# Nanobody variants against a DUF2158 domain-containing protein

Target, a DUF2158 domain-containing protein: MSFEPGDTVQLKSGGPLMTVEQVGKAAMTGEDTVWCVWFEKVGSRQARQEATFRPTSLEKSSPSYGGSFSVSRA

Starting nanobody, numbered sequentially along the chain: EVQLVESGGGLVQPGGSLRLSCAASGFTLRTRVMSWVRQAPGKGLEWIGRIQNIEPPEYNPSLQSLVTISRDNSKNTLYLQMNSLRAEDTATYYCARDSGPSDGMEYWGQGTTVTVSS

Predicted structure:
Amino acid sequence: MSFEPGDTVQLKSGGPLMTVEQVGKAAMTGEDTVWCVWFEKVGSRQARQEATFRPTSLEKSSPSYGGSFSVSRA
Amino acid sequence: EVQLVESGGGLVQPGGSLRLSCAASGFTLRTRVMSWVRQAPGKGLEWIGRIQNIEPPEYNPSLQSLVTISRDNSKNTLYLQMNSLRAEDTATYYCARDSGPSDGMEYWGQGTTVTVSS
């Protein structure tokens, strides 16, 4: 599976819709990795989240399918 | 200002255990990808593992039976638990904030030294 910066993705197991920011080899280990960002509501603010994943853990997703996921309660 | 301060190093006997701490300031640990890295005398850097919010910690396969990475978000502090230590684990241990494959690990602590005397 090939990913590019700007793709919208989710974990195959579910979770928030994320944007791919970087794709490359992890420093130190050299493994293929996909660096993702998303925002999480914290009260009235958005908190930027980031994480890196193996390409095999991700699938491409559409904003109309993935919308914003929040762990916050109203 | 981003700062990372490692502590908890020292002299330990072979077979012993030690927990290292990394106090972070200037940012919230929970939102970032953090790694532990070590450097033995006269050798290059060796990646130990990483912790991030959404998935379990990931470890260097050669070390995963010896180490556990954890985080206390209320103290903004990262931990490295090491068990069954051997002389080859003698090194300076650093925590670092990862900025992705394009930028690498941009922010490092000063390191804390672990000596395993046999």
């Amino acid at each position: 599976m090939s990913f590019e910066p700007g793709d919208t993705v989710q974990l195959k197991s579910g979770g928030p819709l994320m944007t791919v920011e970087q794709v490359g080899k992890a420093a130190m280990t050299g493994e293929d990795t996909v660096w993702c960002v998303w925002f999480e509501k914290v009260g009235s603010r958005q908190a930027r989240q980031e994480a890196t994943f193996r390409p095999t853990s991700l699938e491409k997703s559409s904003p109309s399918y993935g919308g914003s996921f929040s762990v916050s309660r109203a | 200002e981003v700062q990372l301060v490692e502590s908890g190093g020292g002299l330990v006997q072979p077979g012993g255990s030690l927990r290292l701490s990394c106090a972070a300031s200037g940012f919230t640990l929970r939102t970032r990808v953090m790694s532990w890295v070590r450097q033995a005398p006269g050798k290059g850097l060796e990646w130990i593992g990483r912790i991030q919010n959404i998935e379990p910690p990931e470890y260097n396969p050669s070390l995963q039976s010896l180490v556990t990475i954890s985080r206390d978000n209320s103290k903004n502090t990262l931990y490295l638990q090491m068990n069954s230590l051997r002389a080859e684990d003698t090194a300076t241990y650093y925590c670092a904030r990862d900025s992705g494959p394009s930028d690498g690990m941009e922010y490092w602590g000063q390191g804390t030294t672990v000596t395993v005397s046999s």

All structures and outcomes were computed rather than measured, with effects on binding inferred from how the modelled interfaces scored.

## 1. N53Q

The CDR2 swap N53Q scored far below the starting design. Binder N53 had only grazed target Q49. Glutamine kept the amide and added a methylene, but the complex could not be modelled confidently, leaving the drop unexplained.

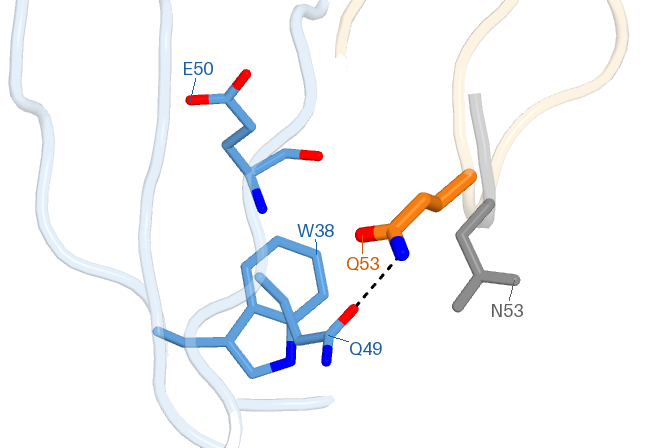
N53Q near target W38, Q49 and E50, with the old side chain gray, the new one orange and target residues blue. Dashes in these pictures mark polar contacts in a single prediction; only those that persist from model to model count as bonds in the text.

## 2. G100P

G100P, in CDR3, scored below the starting design. The glycine had made marginal contact with target Q22 and W35, and the proline candidate had no reliable placement. Proline may have restricted a backbone conformation that glycine allowed.

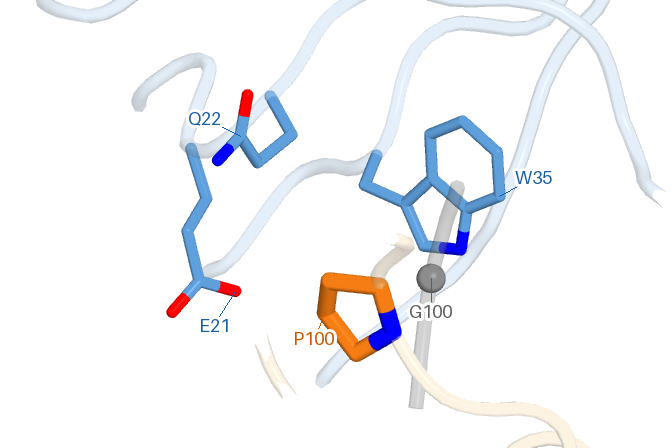
G100P beside target E21, Q22 and W35.

## 3. G100A

With G100A, the candidate fell far below the starting design. Again, no dependable pose emerged. Since even a methyl group was costly, the loop may have needed glycine's flexibility near target Q22 and W35.

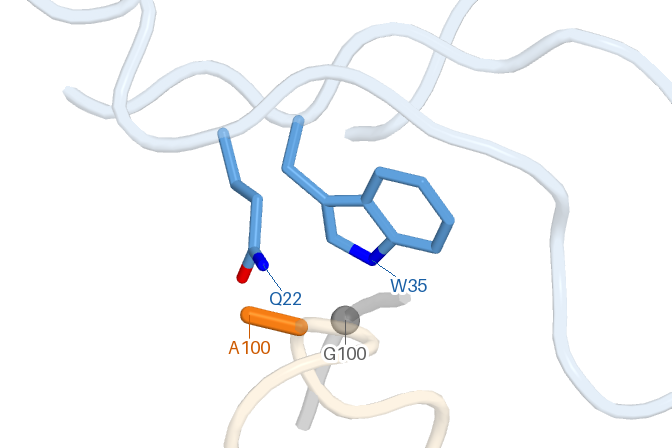
G100A beside target Q22 and W35.

## 4. T31S

T31S, in CDR1, scored far above the starting design and became the running best. Threonine had rested against target Q49, whereas serine hydrogen-bonded to it and formed a backbone-to-backbone hydrogen bond with target E50. Removing the methyl while keeping the hydroxyl plausibly let CDR1 settle against this target strand.

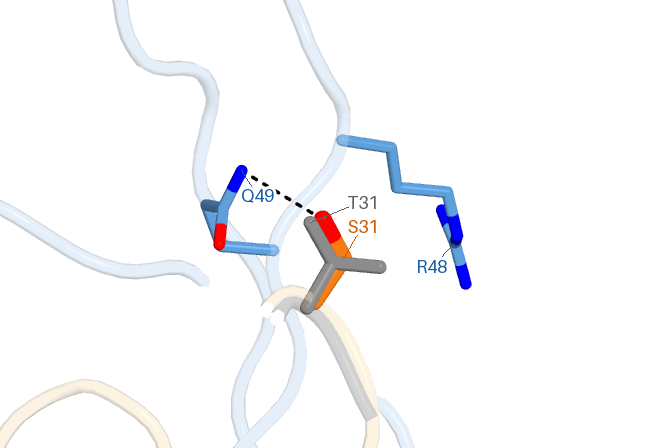
T31S with target R48 and Q49.

## 5. P101K

The CDR3 swap P101K landed far below the running best. Proline had nestled against target Q22, G24, K25, T33 and W35, while lysine only brushed Q22 and W35. Binder V33 and D98 also lost their packing against W35, although binder R50 and D98 gained hydrogen bonds. A compact ring apparently suited this surface better than a long, charged chain.

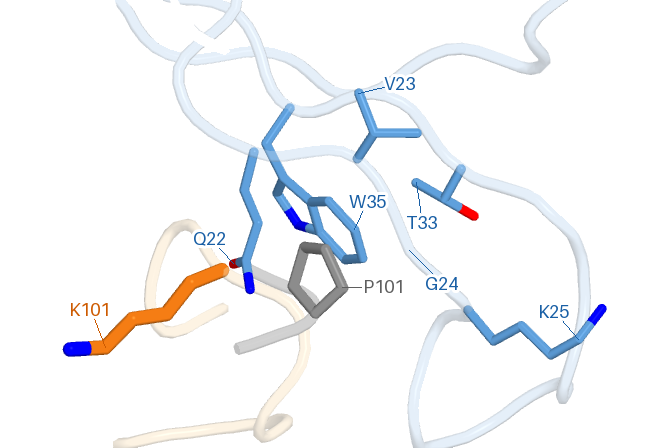
P101K among target Q22, V23, G24, K25, T33 and W35.

## 6. E55V

E55V, in CDR2, scored above the running best and was carried forward with T31S. Both side chains lay against target F53, and binder N53 gained packing against target W38. Valine may have suited the aromatic ring better than glutamate did, or helped the neighbouring loop residues settle.

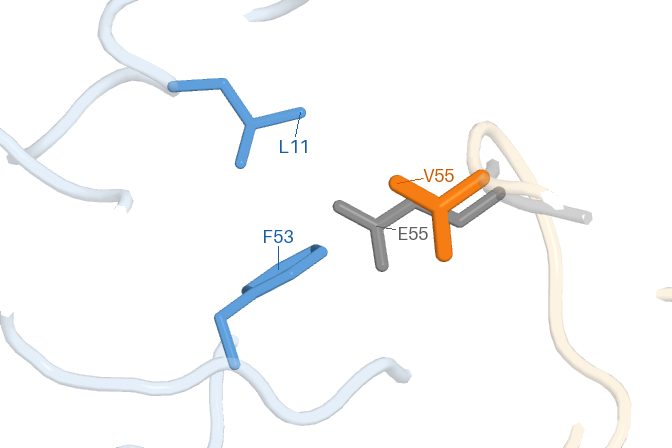
E55V near target L11 and F53.

## 7. R32G+G100P

Combining CDR1 and CDR3 swaps, R32G+G100P scored far below the running best. Binder R32 had packed against target E50 and formed a salt bridge with it, and glycine did neither. P100 gained packing against target W35, but binder V33 and D98 lost theirs. A new salt bridge from binder R97 to target E50 evidently did not compensate. Losing the arginine probably contributed, though R32G was never tested alone.

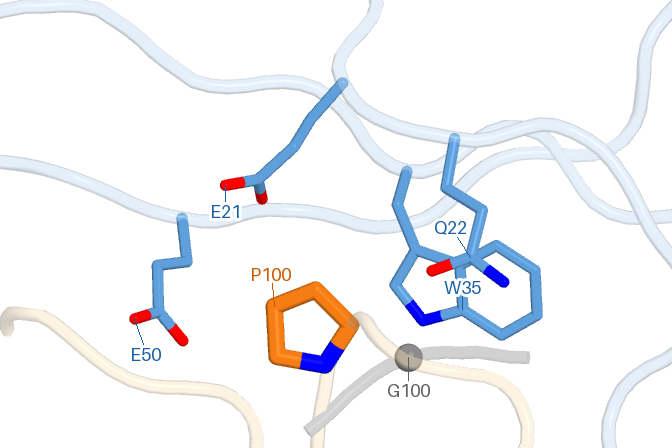
G100P with target E21, Q22, W35 and E50.

## 8. S99F

S99F put the candidate far below the running best. This CDR3 position kept its backbone hydrogen bond to target Q22. Elsewhere, target E50 lost its backbone bond with binder S31 and its packing with binder R32, and target W38 lost its packing with binder N53. The bulky ring may have shifted the nanobody's seating.

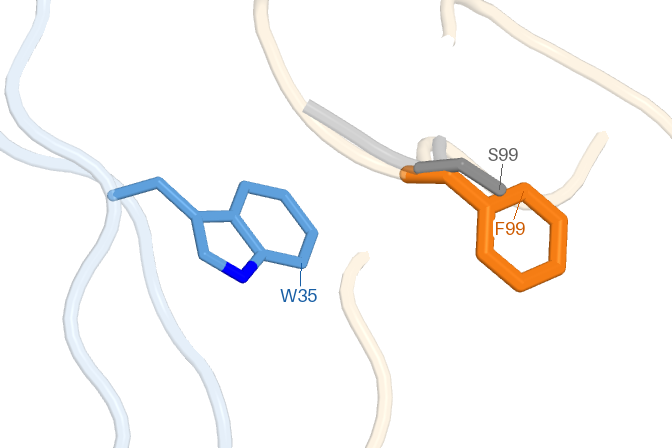
S99F next to target W35.

## 9. S99H

S99H also scored far below the running best. The backbone bond to target Q22 persisted, as did that of binder S31, but binder R32 and N53 again lost their packing against target E50 and W38, respectively. Similar disruption by a polar ring and a nonpolar one suggested that size was the problem.

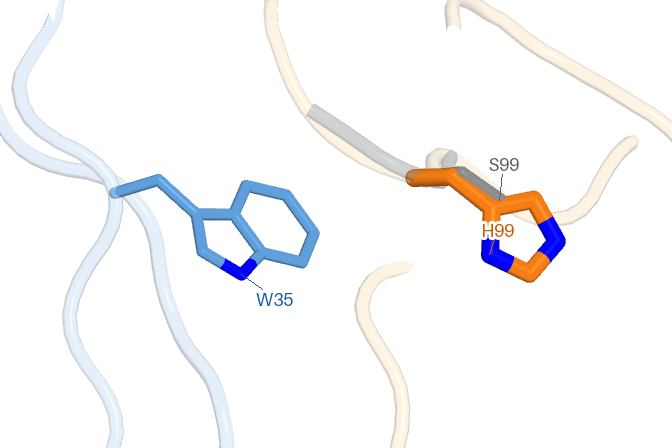
S99H next to target W35.

## 10. P101R+S102N

The CDR3 pair P101R+S102N came in far below the running best. Arginine engaged only target Q22, where proline had covered Q22 through K25, T33 and W35. Asparagine lost serine's hydrogen bonds to Q22. Binder S99 also lost its bond to Q22, and binder M105 its contact with target M28. The loop appeared to have loosened, although the cost could not be divided between the swaps.

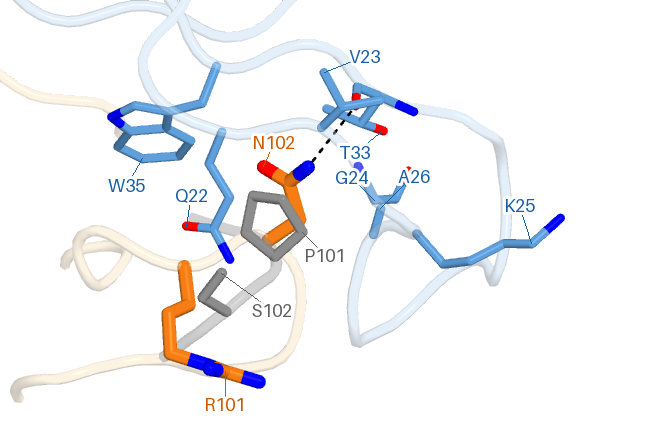
P101R+S102N among target Q22 through A26, T33 and W35.

## 11. N53Q+I54L

N53Q+I54L, in CDR2, scored above the running best, and both swaps joined T31S and E55V. Like their predecessors, binder Q53 lay against target W38 and hydrogen-bonded to Q49, and binder L54 covered the hydrophobic patch of target L11, P16, W38 and F53. Binder S31 gained packing against Q49.

The unchanged partners suggested a subtle improvement in fit. Neither swap could be credited separately: I54L was not tested alone, and N53Q had scored poorly by itself in the starting background.

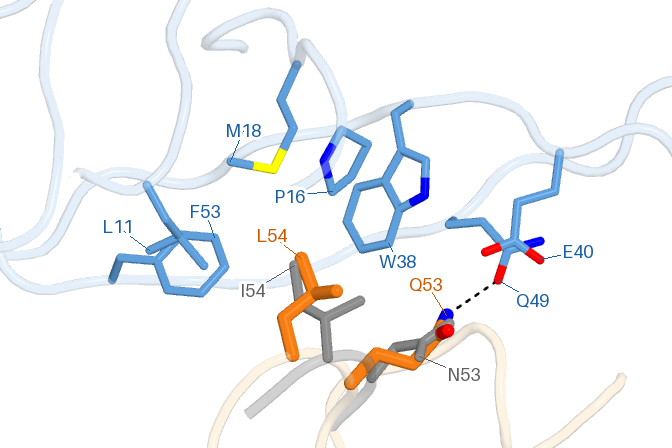
N53Q+I54L with target L11, P16, M18, W38, E40, Q49 and F53.

## 12. G100P

Applied to the updated running best, G100P scored below it. Proline packed against target Q22 and W35, which glycine had scarcely reached, but binder S99 lost its backbone hydrogen bond to Q22. The added contact seemingly came at the expense of CDR3 backbone geometry.

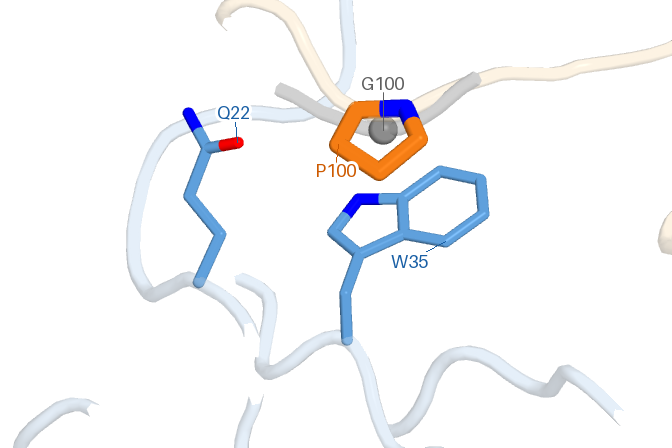
G100P beside target Q22 and W35.

## 13. Q52H+D103N

The candidate carrying Q52H+D103N scored far below the running best. In CDR2, histidine preserved glutamine's contact with target A51 and its hydrogen bond to the T52 backbone, and added packing against T52. CDR3 residue 103 stayed at the fringe of target Q22. Binder S31 lost its packing against target Q49, but these modest changes did not explain so large a drop.

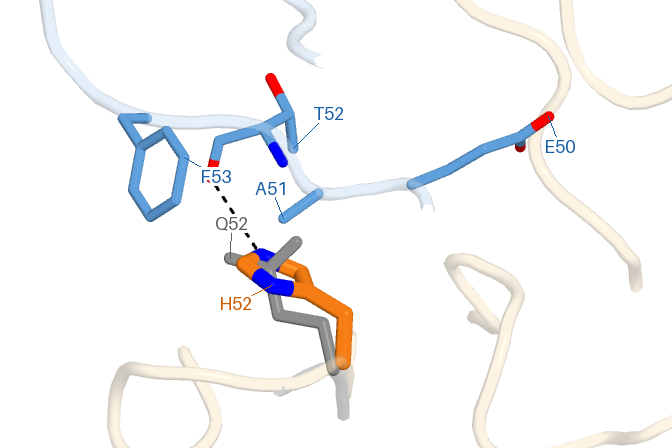
Q52H along target E50, A51, T52 and F53.

## 14. R50E

R50E, a charge reversal in CDR2, fell far below the running best. Binder R50 had leaned on target T52, and the glutamate candidate could not be placed with confidence. Repulsion from nearby target E31 was a possible but unconfirmed cause.

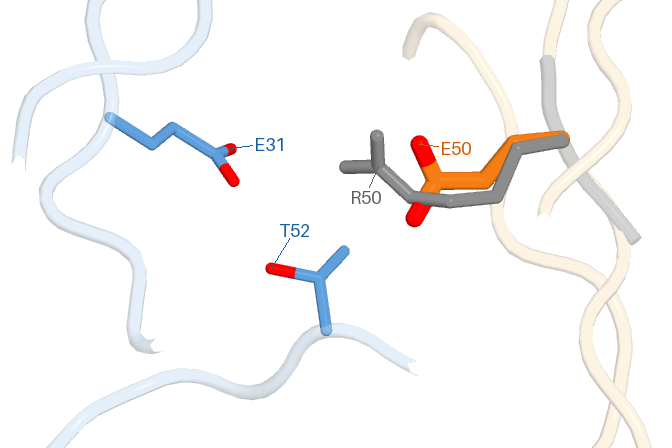
R50E laid onto the earlier design's pose, with target E31 and T52.

## 15. V55D

V55D scored about level with the running best, and valine was retained. Aspartate made little contact with target F53, against which valine had packed, and binder E58 came close to the like-charged target E31. The tolerance of an acid here argued against charge removal alone as the reason for the earlier E55V gain.

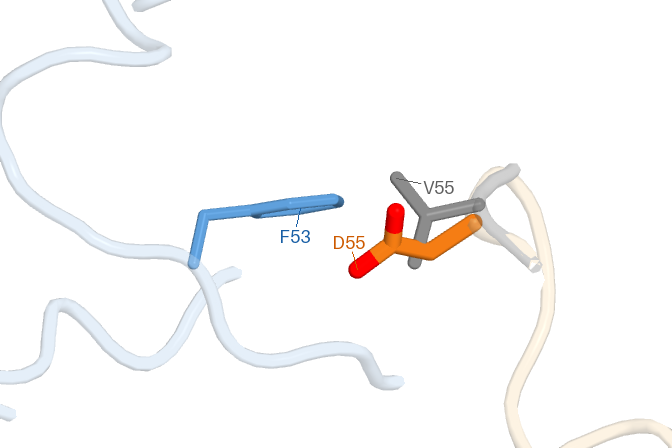
V55D beside target F53.

## 16. E58W+D98N

E58W+D98N, spanning CDR2 and CDR3, scored far below the running best. Tryptophan traded a salt bridge with target R54 for packing against T33, F53 and R54, while binder residue 98 stayed against target W35. Binder Q52 and S99 lost their hydrogen bonds to target T52 and Q22, respectively. These polar losses may have outweighed the new contacts, but neither swap was isolated.

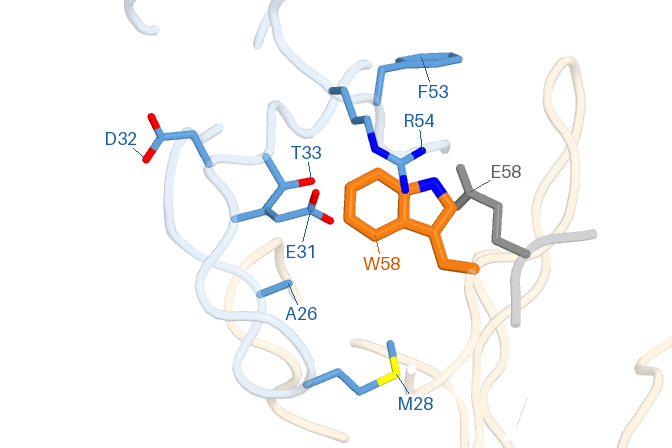
E58W near target M28, E31, T33, F53 and R54.

## Overall best design and target preferences

The overall best design, T31S+N53Q+I54L+E55V, scored far above the start and had a confidently predicted interface.

Final sequence: EVQLVESGGGLVQPGGSLRLSCAASGFTLRSRVMSWVRQAPGKGLEWIGRIQQLVPPEYNPSLQSLVTISRDNSKNTLYLQMNSLRAEDTATYYCARDSGPSDGMEYWGQGTTVTVSS

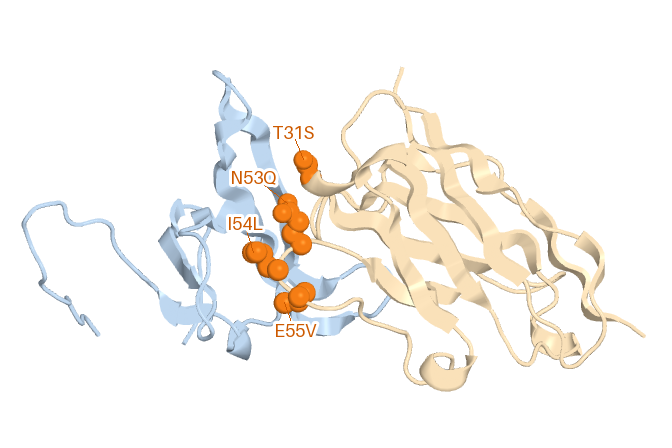
The final complex, with the target pale blue, the binder pale orange and side chains differing from the start as orange spheres.

In CDR1, the predictions favored a small hydroxyl side chain at position 31, with hydrogen bonds to target Q49 and the E50 backbone. Flanking it, binder R30 and R32 formed salt bridges with target E40 and E50.

In CDR2, they favored an aliphatic residue at 54 on the target's L11, P16, W38 and F53 patch, hydrogen-bonding amides at 52 and 53, arginine at 50, and an acid at 58 opposite target R54. Position 55 accepted valine or aspartate. Binder V37, W47 and M105 provided nonpolar contact with target M28 but were never varied.

In CDR3, the predictions favored compact residues against the target's Q22 and W35 surface: serine at 99, glycine at 100, proline at 101 and, less certainly, serine at 102. They disfavored rings at 99, alanine or proline at 100, long basic chains at 101 and charge reversal at binder position 50, as well as paired swaps that gave up the salt bridge of binder R32 or E58.